# Designing a nanobody against a phage tail assembly protein

Our target was a phage tail assembly protein from unclassified Oceanospirillaceae.

The target sequence, possibly a single domain: MTDKAAQTTPAATLGDNNDRQTVTLDEPIIRGSHSIDEIQIRTPKAGELRGLSLSNLLQLDVDTLKVLLPRITAPAITELEVDNLAPADLVQLSTKVISFLVPAEKQESLIA

The starting nanobody, numbered sequentially along the chain: EVQLVESGGGLVQAGGSLRLSCVASGIDIDGHQMAWYRQPPGNERDWVATIDDDVTFYADSVKGRFTVSRDNAKNTLYLQMNSLEPEDTATYYCWDQYYQIWGQGTLVTVSS

Structure prediction before any mutation:
């Protein structure tokens, strides 16, 4: 028996199927002595959109994305880390954000 | 006032265990991503572990040795640290993603 608490993560098994999507980064985020190559991103709650322009998000404004992504990623990434993402990784994350903001019935218009 | 207060740090010999607690006041942590970070002496703050609902993520250096958990009824986040090594010596910080606030930290010293 290889052990219970050790391995990669009992939690990854539980959480990947909820309202989260996993993104594998083309270029890992380096944090001191370790790196993050896989993050989860989830649908923002209304309070997590505070202070942000939906128009700017729909236009993939990087300054706006770097405020939002720290609020909705797990593990949370910083604004500086968003600025330093590989372009393919930024596009991948931004595509997820767009899919959250434009539901089939335009649910973001109900908030305005 | 919204606060996170860590406790449970101390001096421990290599191979030992400690359990850190982070009690939140002024907010309800249920539904928030919570995380542990650590700052080794003279170094930058490093990510350690994250819990978001039932999903957990760990830095490679602590996988299999550390377990993050929460008790929403006690409004408390935990970090169980086993098989401690001298390089785990650091001030450990609790973090709440929703409010983006930090605790004051608790020092863990692992002697060889």

All structures and binding effects here are predictions, not measurements, and they may be mistaken.

## 1. Positions 31, 32, 53 and 55

We begin with Gly31→Asp + His32→Asp + Asp53→Glu + Val55→Pro, which came out behind the starting nanobody in the prediction. Originally, the Gly31 backbone hydrogen-bonded to target Lys45, Asp53 formed a salt bridge with target Arg20, Val55 grazed target Arg20 and Gln40, and His32 had no lasting contact. The candidate could not be placed reliably. Proline may have distorted CDR2, but any of the four mutations could have been responsible.

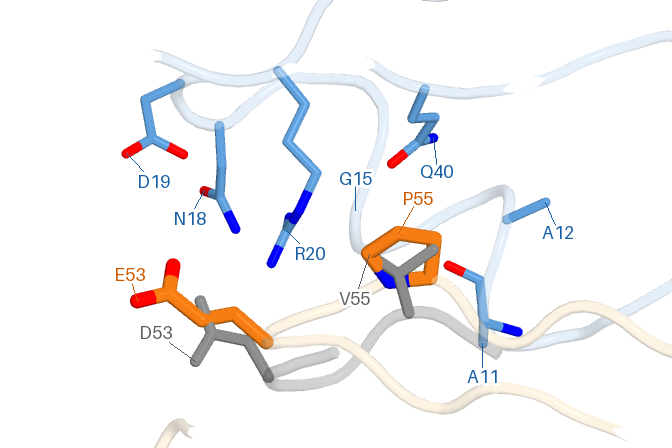
Val55→Pro and Asp53→Glu laid onto the earlier pose near target Asp19, Arg20 and Gln40, with old side chains gray, new ones orange and target residues blue. The close-ups each come from a single predicted structure, whose polar contacts are dashed; only those that persist from model to model count as bonds in the text.

## 2. Positions 56 and 98

Thr56→Gly + Tyr98→Thr was computed to be unfavorable. Thr56, in CDR2, had made no consistent contact. Tyr98, in CDR3, had rested against target Glu48 and hydrogen-bonded through its backbone to target Arg50. No dependable binding geometry emerged. Threonine offers far less surface than an aromatic ring, though glycine could also have loosened CDR2.

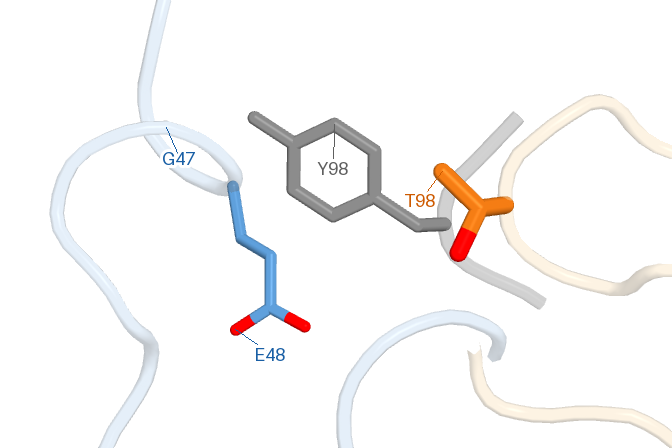
Tyr98→Thr beside target Gly47 and Glu48.

## 3. Positions 33, 55, 58 and 59

Next, Gln33→Glu + Val55→Leu + Tyr58→Trp + Ala59→Gly was expected to reduce affinity. Gln33, in CDR1, had hydrogen-bonded to the backbone of target Thr73 and Ala76 while leaning on Ala74. Ala59 had touched target His34, whereas Val55 and Tyr58 made little or no contact. The candidate's placement was uncertain. Glutamate cannot donate hydrogen bonds as glutamine does, which is one possible cause among several.

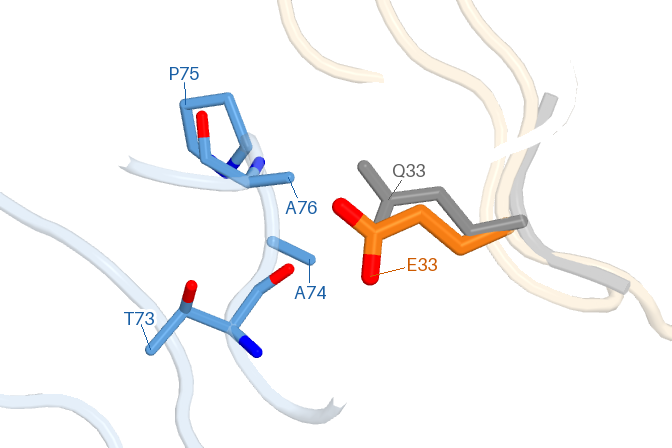
Gln33→Glu laid onto the earlier pose, with target residues Thr73 through Ala76.

## 4. Positions 50, 54, 57 and 59

The CDR2 combination Thr50→Ile + Asp54→Tyr + Phe57→Val + Ala59→Asp also fell behind in the prediction. Thr50 and Phe57 had both lain against target Pro75, with Phe57 reaching Gln40 and Ala74 too. Ala59 had met target His34, and Asp54 had no regular partner. No convincing complex formed, perhaps because so much of the surface facing the target's Ala74–Pro75 loop was reshaped at once.

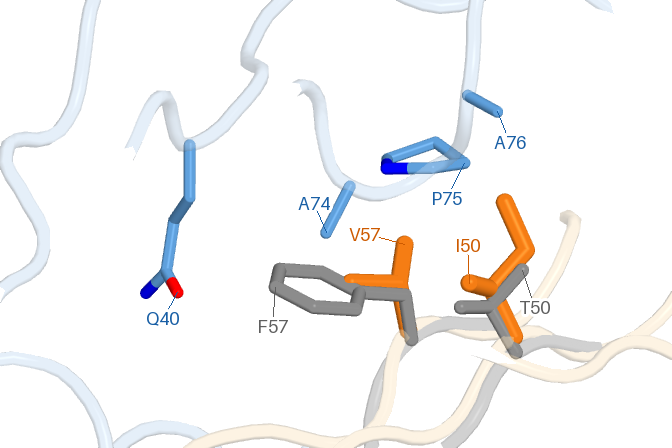
Phe57→Val and Thr50→Ile laid onto the earlier pose near target Gln40, Ala74 and Pro75.

## 5. Position 97

Gln97→Glu, on its own, was computed to be unfavorable. This CDR3 glutamine had hydrogen-bonded to target Arg42 and to the backbone of target Pro70, Arg71 and Thr73, while nestling against Arg71 and Ala76. With glutamate, the pose became unreliable. An acid might look attractive so near arginines, but backbone carbonyls need donors, and a carboxylate facing them would probably be repelled.

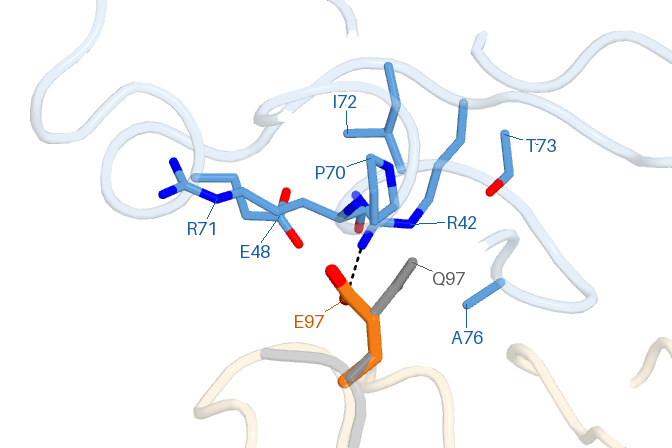
Gln97→Glu among target Arg42, Pro70, Arg71, Thr73 and Ala76.

## 6. Position 50

Thr50→Lys was expected to reduce affinity. The small CDR2 threonine had sat against target Pro75, and the lysine version found no well-defined pose. A long, charged side chain plausibly fits badly against this nonpolar stretch of loop.

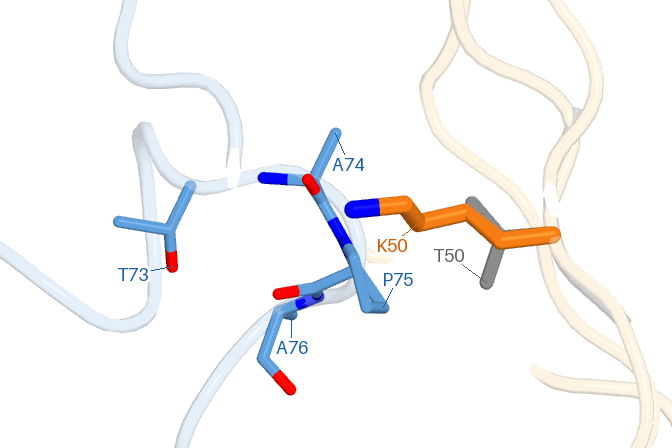
Thr50→Lys laid onto the earlier pose beside target Ala74 and Pro75.

## 7. Positions 31 and 97

Gly31→Asn + Gln97→Ser came out about level in the prediction, so the starting nanobody remained the running best. Serine gave up the glutamine's hydrogen bonds and only brushed target Pro70 and Arg71. Asn31 hydrogen-bonded to target Lys45, as the glycine backbone had.

The binder also moved. Its Gln33 picked up the backbone of target Pro70 and touched Ala76, and its Asp53 paired with target Lys45. These gains may have offset the losses.

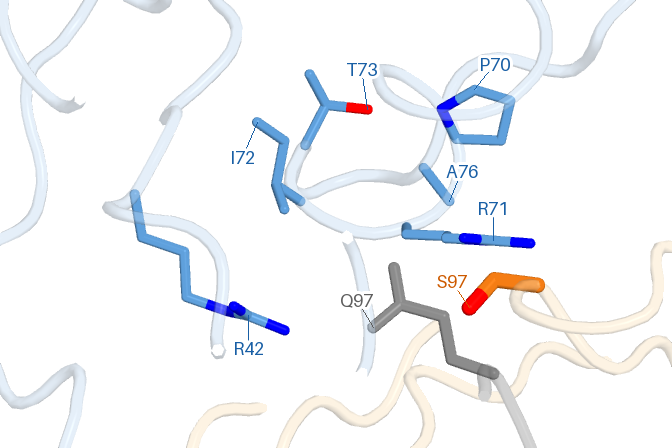
Gln97→Ser near target Pro70, Arg71 and Thr73.

## 8. Positions 28, 30, 31 and 55

Asp28→Thr + Asp30→Glu + Gly31→Asp + Val55→Trp came out ahead in the prediction and became the running best. Positions 28 and 30 still had no stable contact, and Asp31 kept the backbone hydrogen bond to target Lys45. Where valine had only grazed the target, Trp55 lay against Arg20, on a strand.

As the pose shifted, binder Gln33 gained a hydrogen bond to target Arg42 and Thr50 met Ala74, while Ala59 left His34. A broad indole suits an arginine side chain, making Trp55 a plausible contributor, although it was not tested alone.

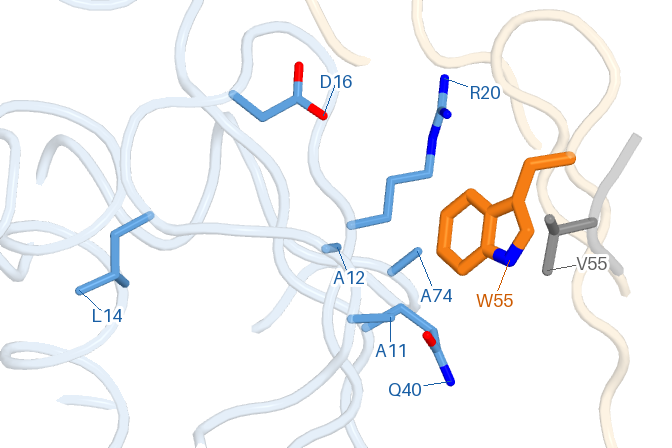
Val55→Trp near target Arg20, Gln40 and Ala74.

## 9. Positions 31 and 97

On that new background, Asp31→Asn + Gln97→Asn was expected to enhance affinity, and both mutations were carried forward. Asn31 preserved the backbone bond to target Lys45. The shorter Asn97 held the backbone of target Pro70 but lost Thr73 and the snug fit against Arg71 and Ala76.

The binder resettled, with Asp53 gaining a salt bridge to target Lys45, Gln33 releasing Arg42 and Trp95 leaving Ala76. The new salt bridge may have helped, but the contacts do not clearly explain the gain.

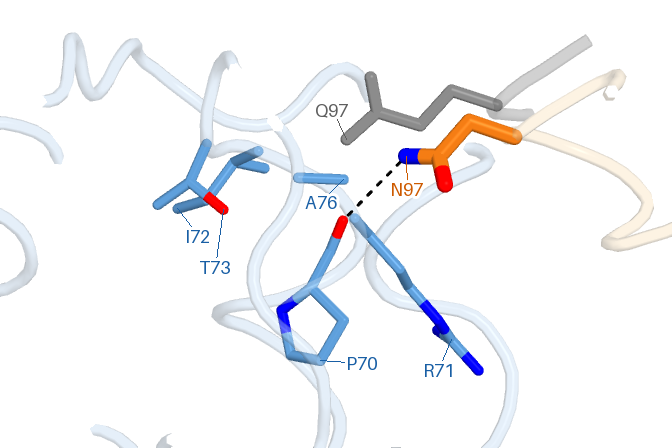
Gln97→Asn beside target Pro70, Arg71, Thr73 and Ala76.

## 10. Position 53

Asp53→Gln came out behind the running best in the prediction. Salt bridges to target Arg20 and Lys45 gave way to a neutral hydrogen bond with Arg20. Binder Asn31 also lost its bond to Lys45, and Asp52 and Tyr98 lost close contact with target Arg42 and Arg50, respectively. New contacts from Gln33 and Phe57 to the target's Ala74–Ala76 loop apparently could not compensate. This basic patch seems to prefer a negative charge.

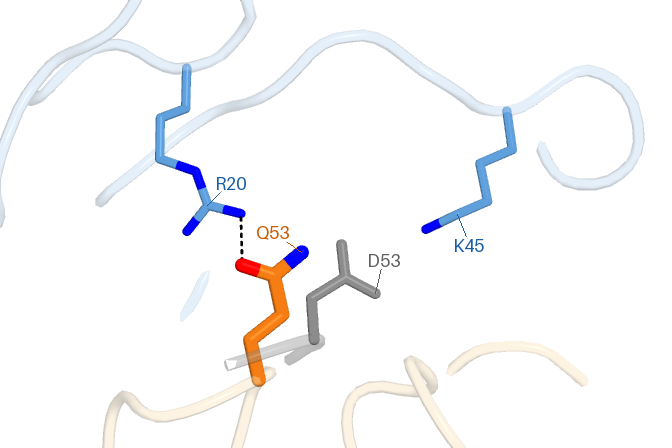
Asp53→Gln with target Arg20 and Lys45.

## 11. Positions 31, 53, 55 and 98

Asn31→Asp + Asp53→Glu + Trp55→Val + Tyr98→Glu was computed to be strongly unfavorable. The original residues had supplied, in order, the backbone bond to target Lys45, the salt bridges to Arg20 and Lys45, the cover over Arg20, and the contact with Gly47 and Arg50. The candidate had no trustworthy placement. Removing both aromatic rings is a plausible cause, and the added negative charge evidently did not make up for it.

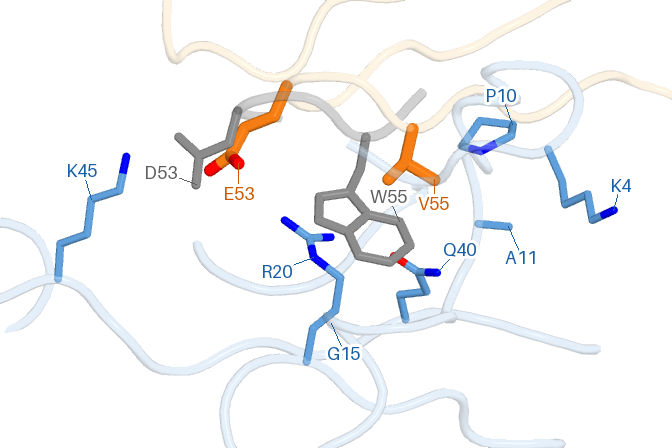
Trp55→Val and Asp53→Glu near target Arg20, Gln40 and Lys45.

## 12. Position 57

Phe57→Leu was computed to be favorable and joined the running best. Phenylalanine had touched target Gln40 and Ala74, whereas leucine kept only Ala74. In the adjusted pose, however, binder Trp55 also reached Ala74, Asp52 gained a salt bridge to target Lys45, and Asn97 bonded to the backbone of target Arg71. A smaller hydrophobic side chain may have let its neighbors seat better.

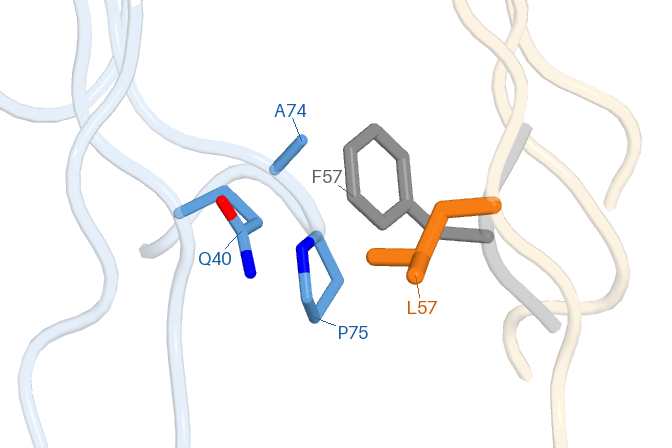
Phe57→Leu beside target Gln40, Ala74 and Pro75.

## 13. Position 98

Tyr98→Lys was expected to reduce affinity sharply. Tyrosine had lain against target Gly47 and Arg50, with its backbone bonded to Arg50. With lysine, the binder could not be positioned with any certainty. Target Glu48 offered a potential partner, but losing the flat ring and putting a positive charge near Arg50 probably mattered more.

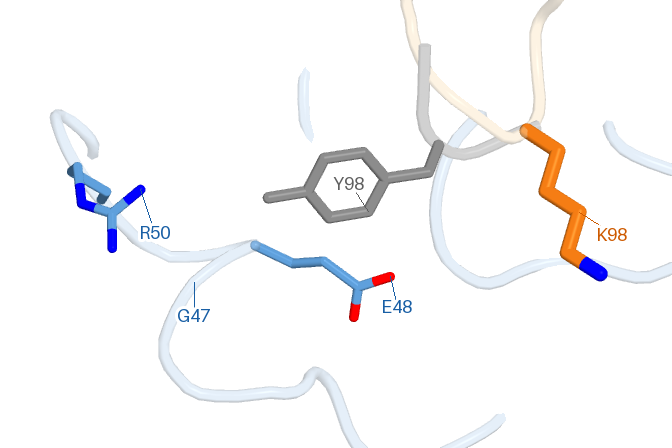
Tyr98→Lys near target Gly47, Glu48 and Arg50.

## 14. Position 33

Gln33→Asn came out far behind in the prediction. Asparagine kept the hydrogen bond to the backbone of target Thr73, but the pose moved and binder Asp52 lost its salt bridge to target Lys45. Perhaps the shorter side chain pulled the binder out of position to hold that bond. The contacts only partly explain so large a drop.

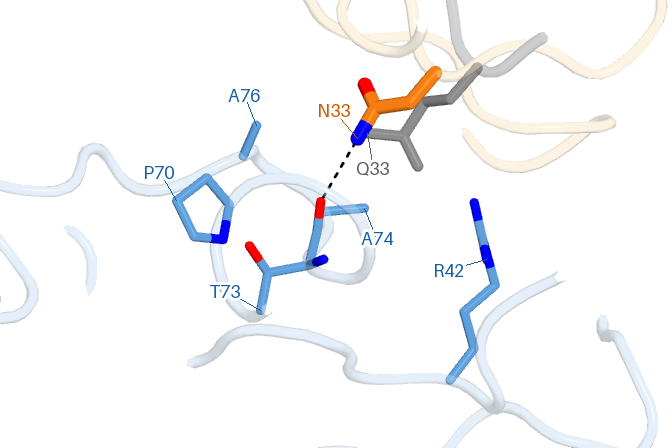
Gln33→Asn near target Arg42, Thr73 and Ala74.

## 15. Position 98

Tyr98→Gly was computed to be highly unfavorable. The running best's contacts with target Gly47 and Arg50 gave way to an undetermined pose. Glycine could in principle still make the backbone bond, and it adds no charge. That points to the tyrosine side chain itself, either as contact surface or as support for CDR3.

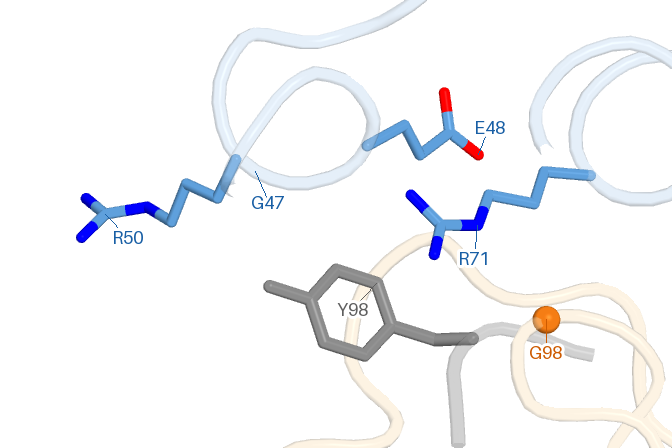
Tyr98→Gly with target Gly47, Glu48, Arg50 and Arg71.

## 16. Positions 50, 53, 97 and 99

The prediction put Thr50→Ile + Asp53→Glu + Asn97→Asp + Tyr99→Trp far behind. Thr50 had touched target Ala74, Asp53 had paired with Lys45, Asn97 had bonded to the backbone of Pro70 and Arg71, and Tyr99 had skimmed Arg50. No credible pose remained. Asp97 recalls Glu97, another acid facing backbone carbonyls, but the other mutations may have contributed.

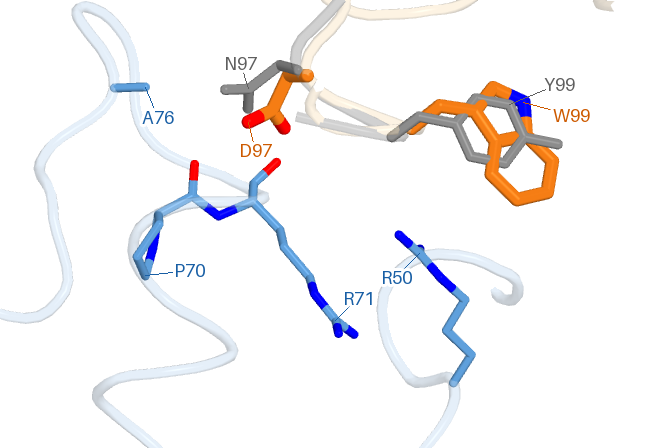
Tyr99→Trp and Asn97→Asp laid onto the earlier pose near target Arg50, Pro70 and Arg71.

## 17. Positions 31, 33, 55 and 97

Asn31→Trp + Gln33→Ser + Trp55→Asp + Asn97→Tyr was expected to reduce affinity greatly. The three amide residues had hydrogen-bonded to target Lys45, Thr73, and Pro70 and Arg71, respectively. Trp55 had spread across target Arg20, Gln40 and Ala74. With all of them changed, the placement was unresolved. Aspartate could not replace the indole's surface, and the new rings may have crowded polar sites.

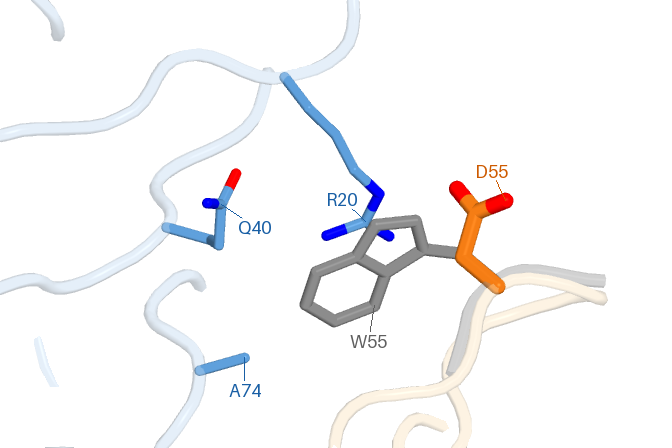
Trp55→Asp laid onto the earlier pose by target Arg20, Gln40 and Ala74.

## 18. Position 97

Asn97→Gln, restoring the original residue, came out ahead in the prediction and became the running best. Asparagine had bonded to the backbone of target Pro70 and Arg71. Glutamine bridged Pro70 and Thr73, and again fitted against Arg71 and Ala76.

With the accompanying shift, binder Gln33 regained target Arg42, Trp95 regained Ala76 and Tyr98 reached Glu48, although Asp53 lost Lys45. The longer amide seems to fill this site better. Candidate 9 may therefore have owed its gain to Asn31, though the background had since changed.

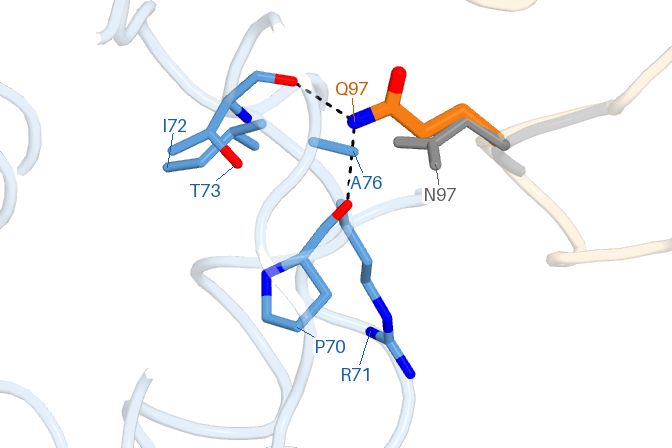
Asn97→Gln among target Pro70, Arg71, Thr73 and Ala76.

## 19. Positions 52, 98, 99 and 100

Asp52→Pro + Tyr98→His + Tyr99→Asp + Gln100→Gly was computed to be very unfavorable. Asp52 had formed salt bridges with target Arg20, Arg42 and Lys45, and Tyr98 had covered target Gly47, Glu48 and Arg50. Tyr99 and Gln100 had made only glancing contacts. The candidate lacked a reliable pose, plausibly because it lost a central charge and the tyrosine together.

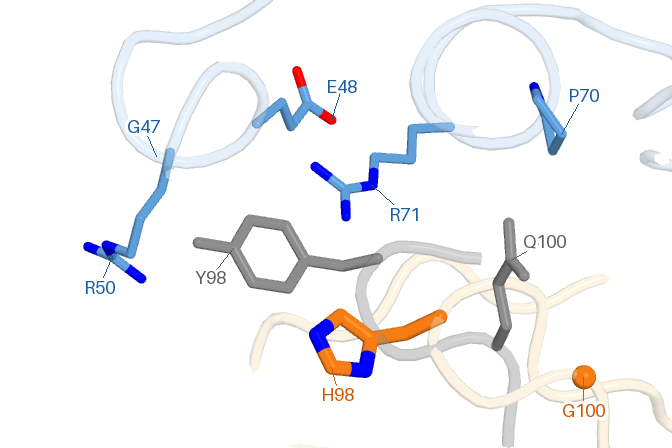
Tyr98→His and Gln100→Gly near target Glu48, Arg50, Pro70 and Arg71.

## What this target wants from a binder

The overall best was candidate 18, which carried Asp28→Thr + Asp30→Glu + Gly31→Asn + Val55→Trp + Phe57→Leu. It came out far ahead of the starting nanobody in the prediction, with a confidently modelled interface.

Its sequence: EVQLVESGGGLVQAGGSLRLSCVASGITIENHQMAWYRQPPGNERDWVATIDDDWTLYADSVKGRFTVSRDNAKNTLYLQMNSLEPEDTATYYCWDQYYQIWGQGTLVTVSS

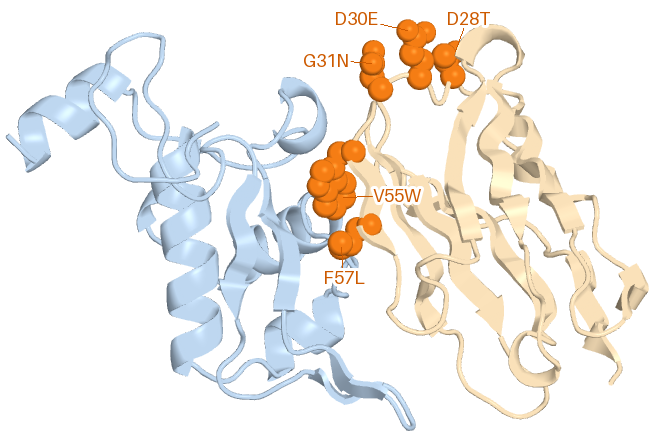
The final complex, with the target pale blue, the binder pale orange and side chains that differ from the start as orange spheres.

So what do the predictions favor? First, short acids facing the target's basic patch. Binder Asp52 paired with target Arg20, Arg42 and Lys45, and neighboring Asp53 did better than glutamine, although its own salt bridges came and went. Binder Asn31 held Lys45 through its backbone.

Second, they favor long, neutral amides at binder positions 33 and 97, bonding to the target backbone around Pro70 and Thr73. Glutamine beat asparagine in direct comparisons at both.

Third, they favor aromatic surface beside arginines, with binder Trp55 against target Arg20 and Tyr98 against Gly47, Glu48 and Arg50. Around the target's Ala74–Ala76 loop, they favor uncharged side chains: modest Thr50 and Leu57, with Trp47 and Trp95 alongside. At the edge, framework Glu44 bonded to the backbone of target Gly32.

The predictions argue against an acid at binder position 97, lysine at 50, and shortening Gln33. They also argue for leaving Tyr98 in place, since every candidate that replaced it lost a dependable pose.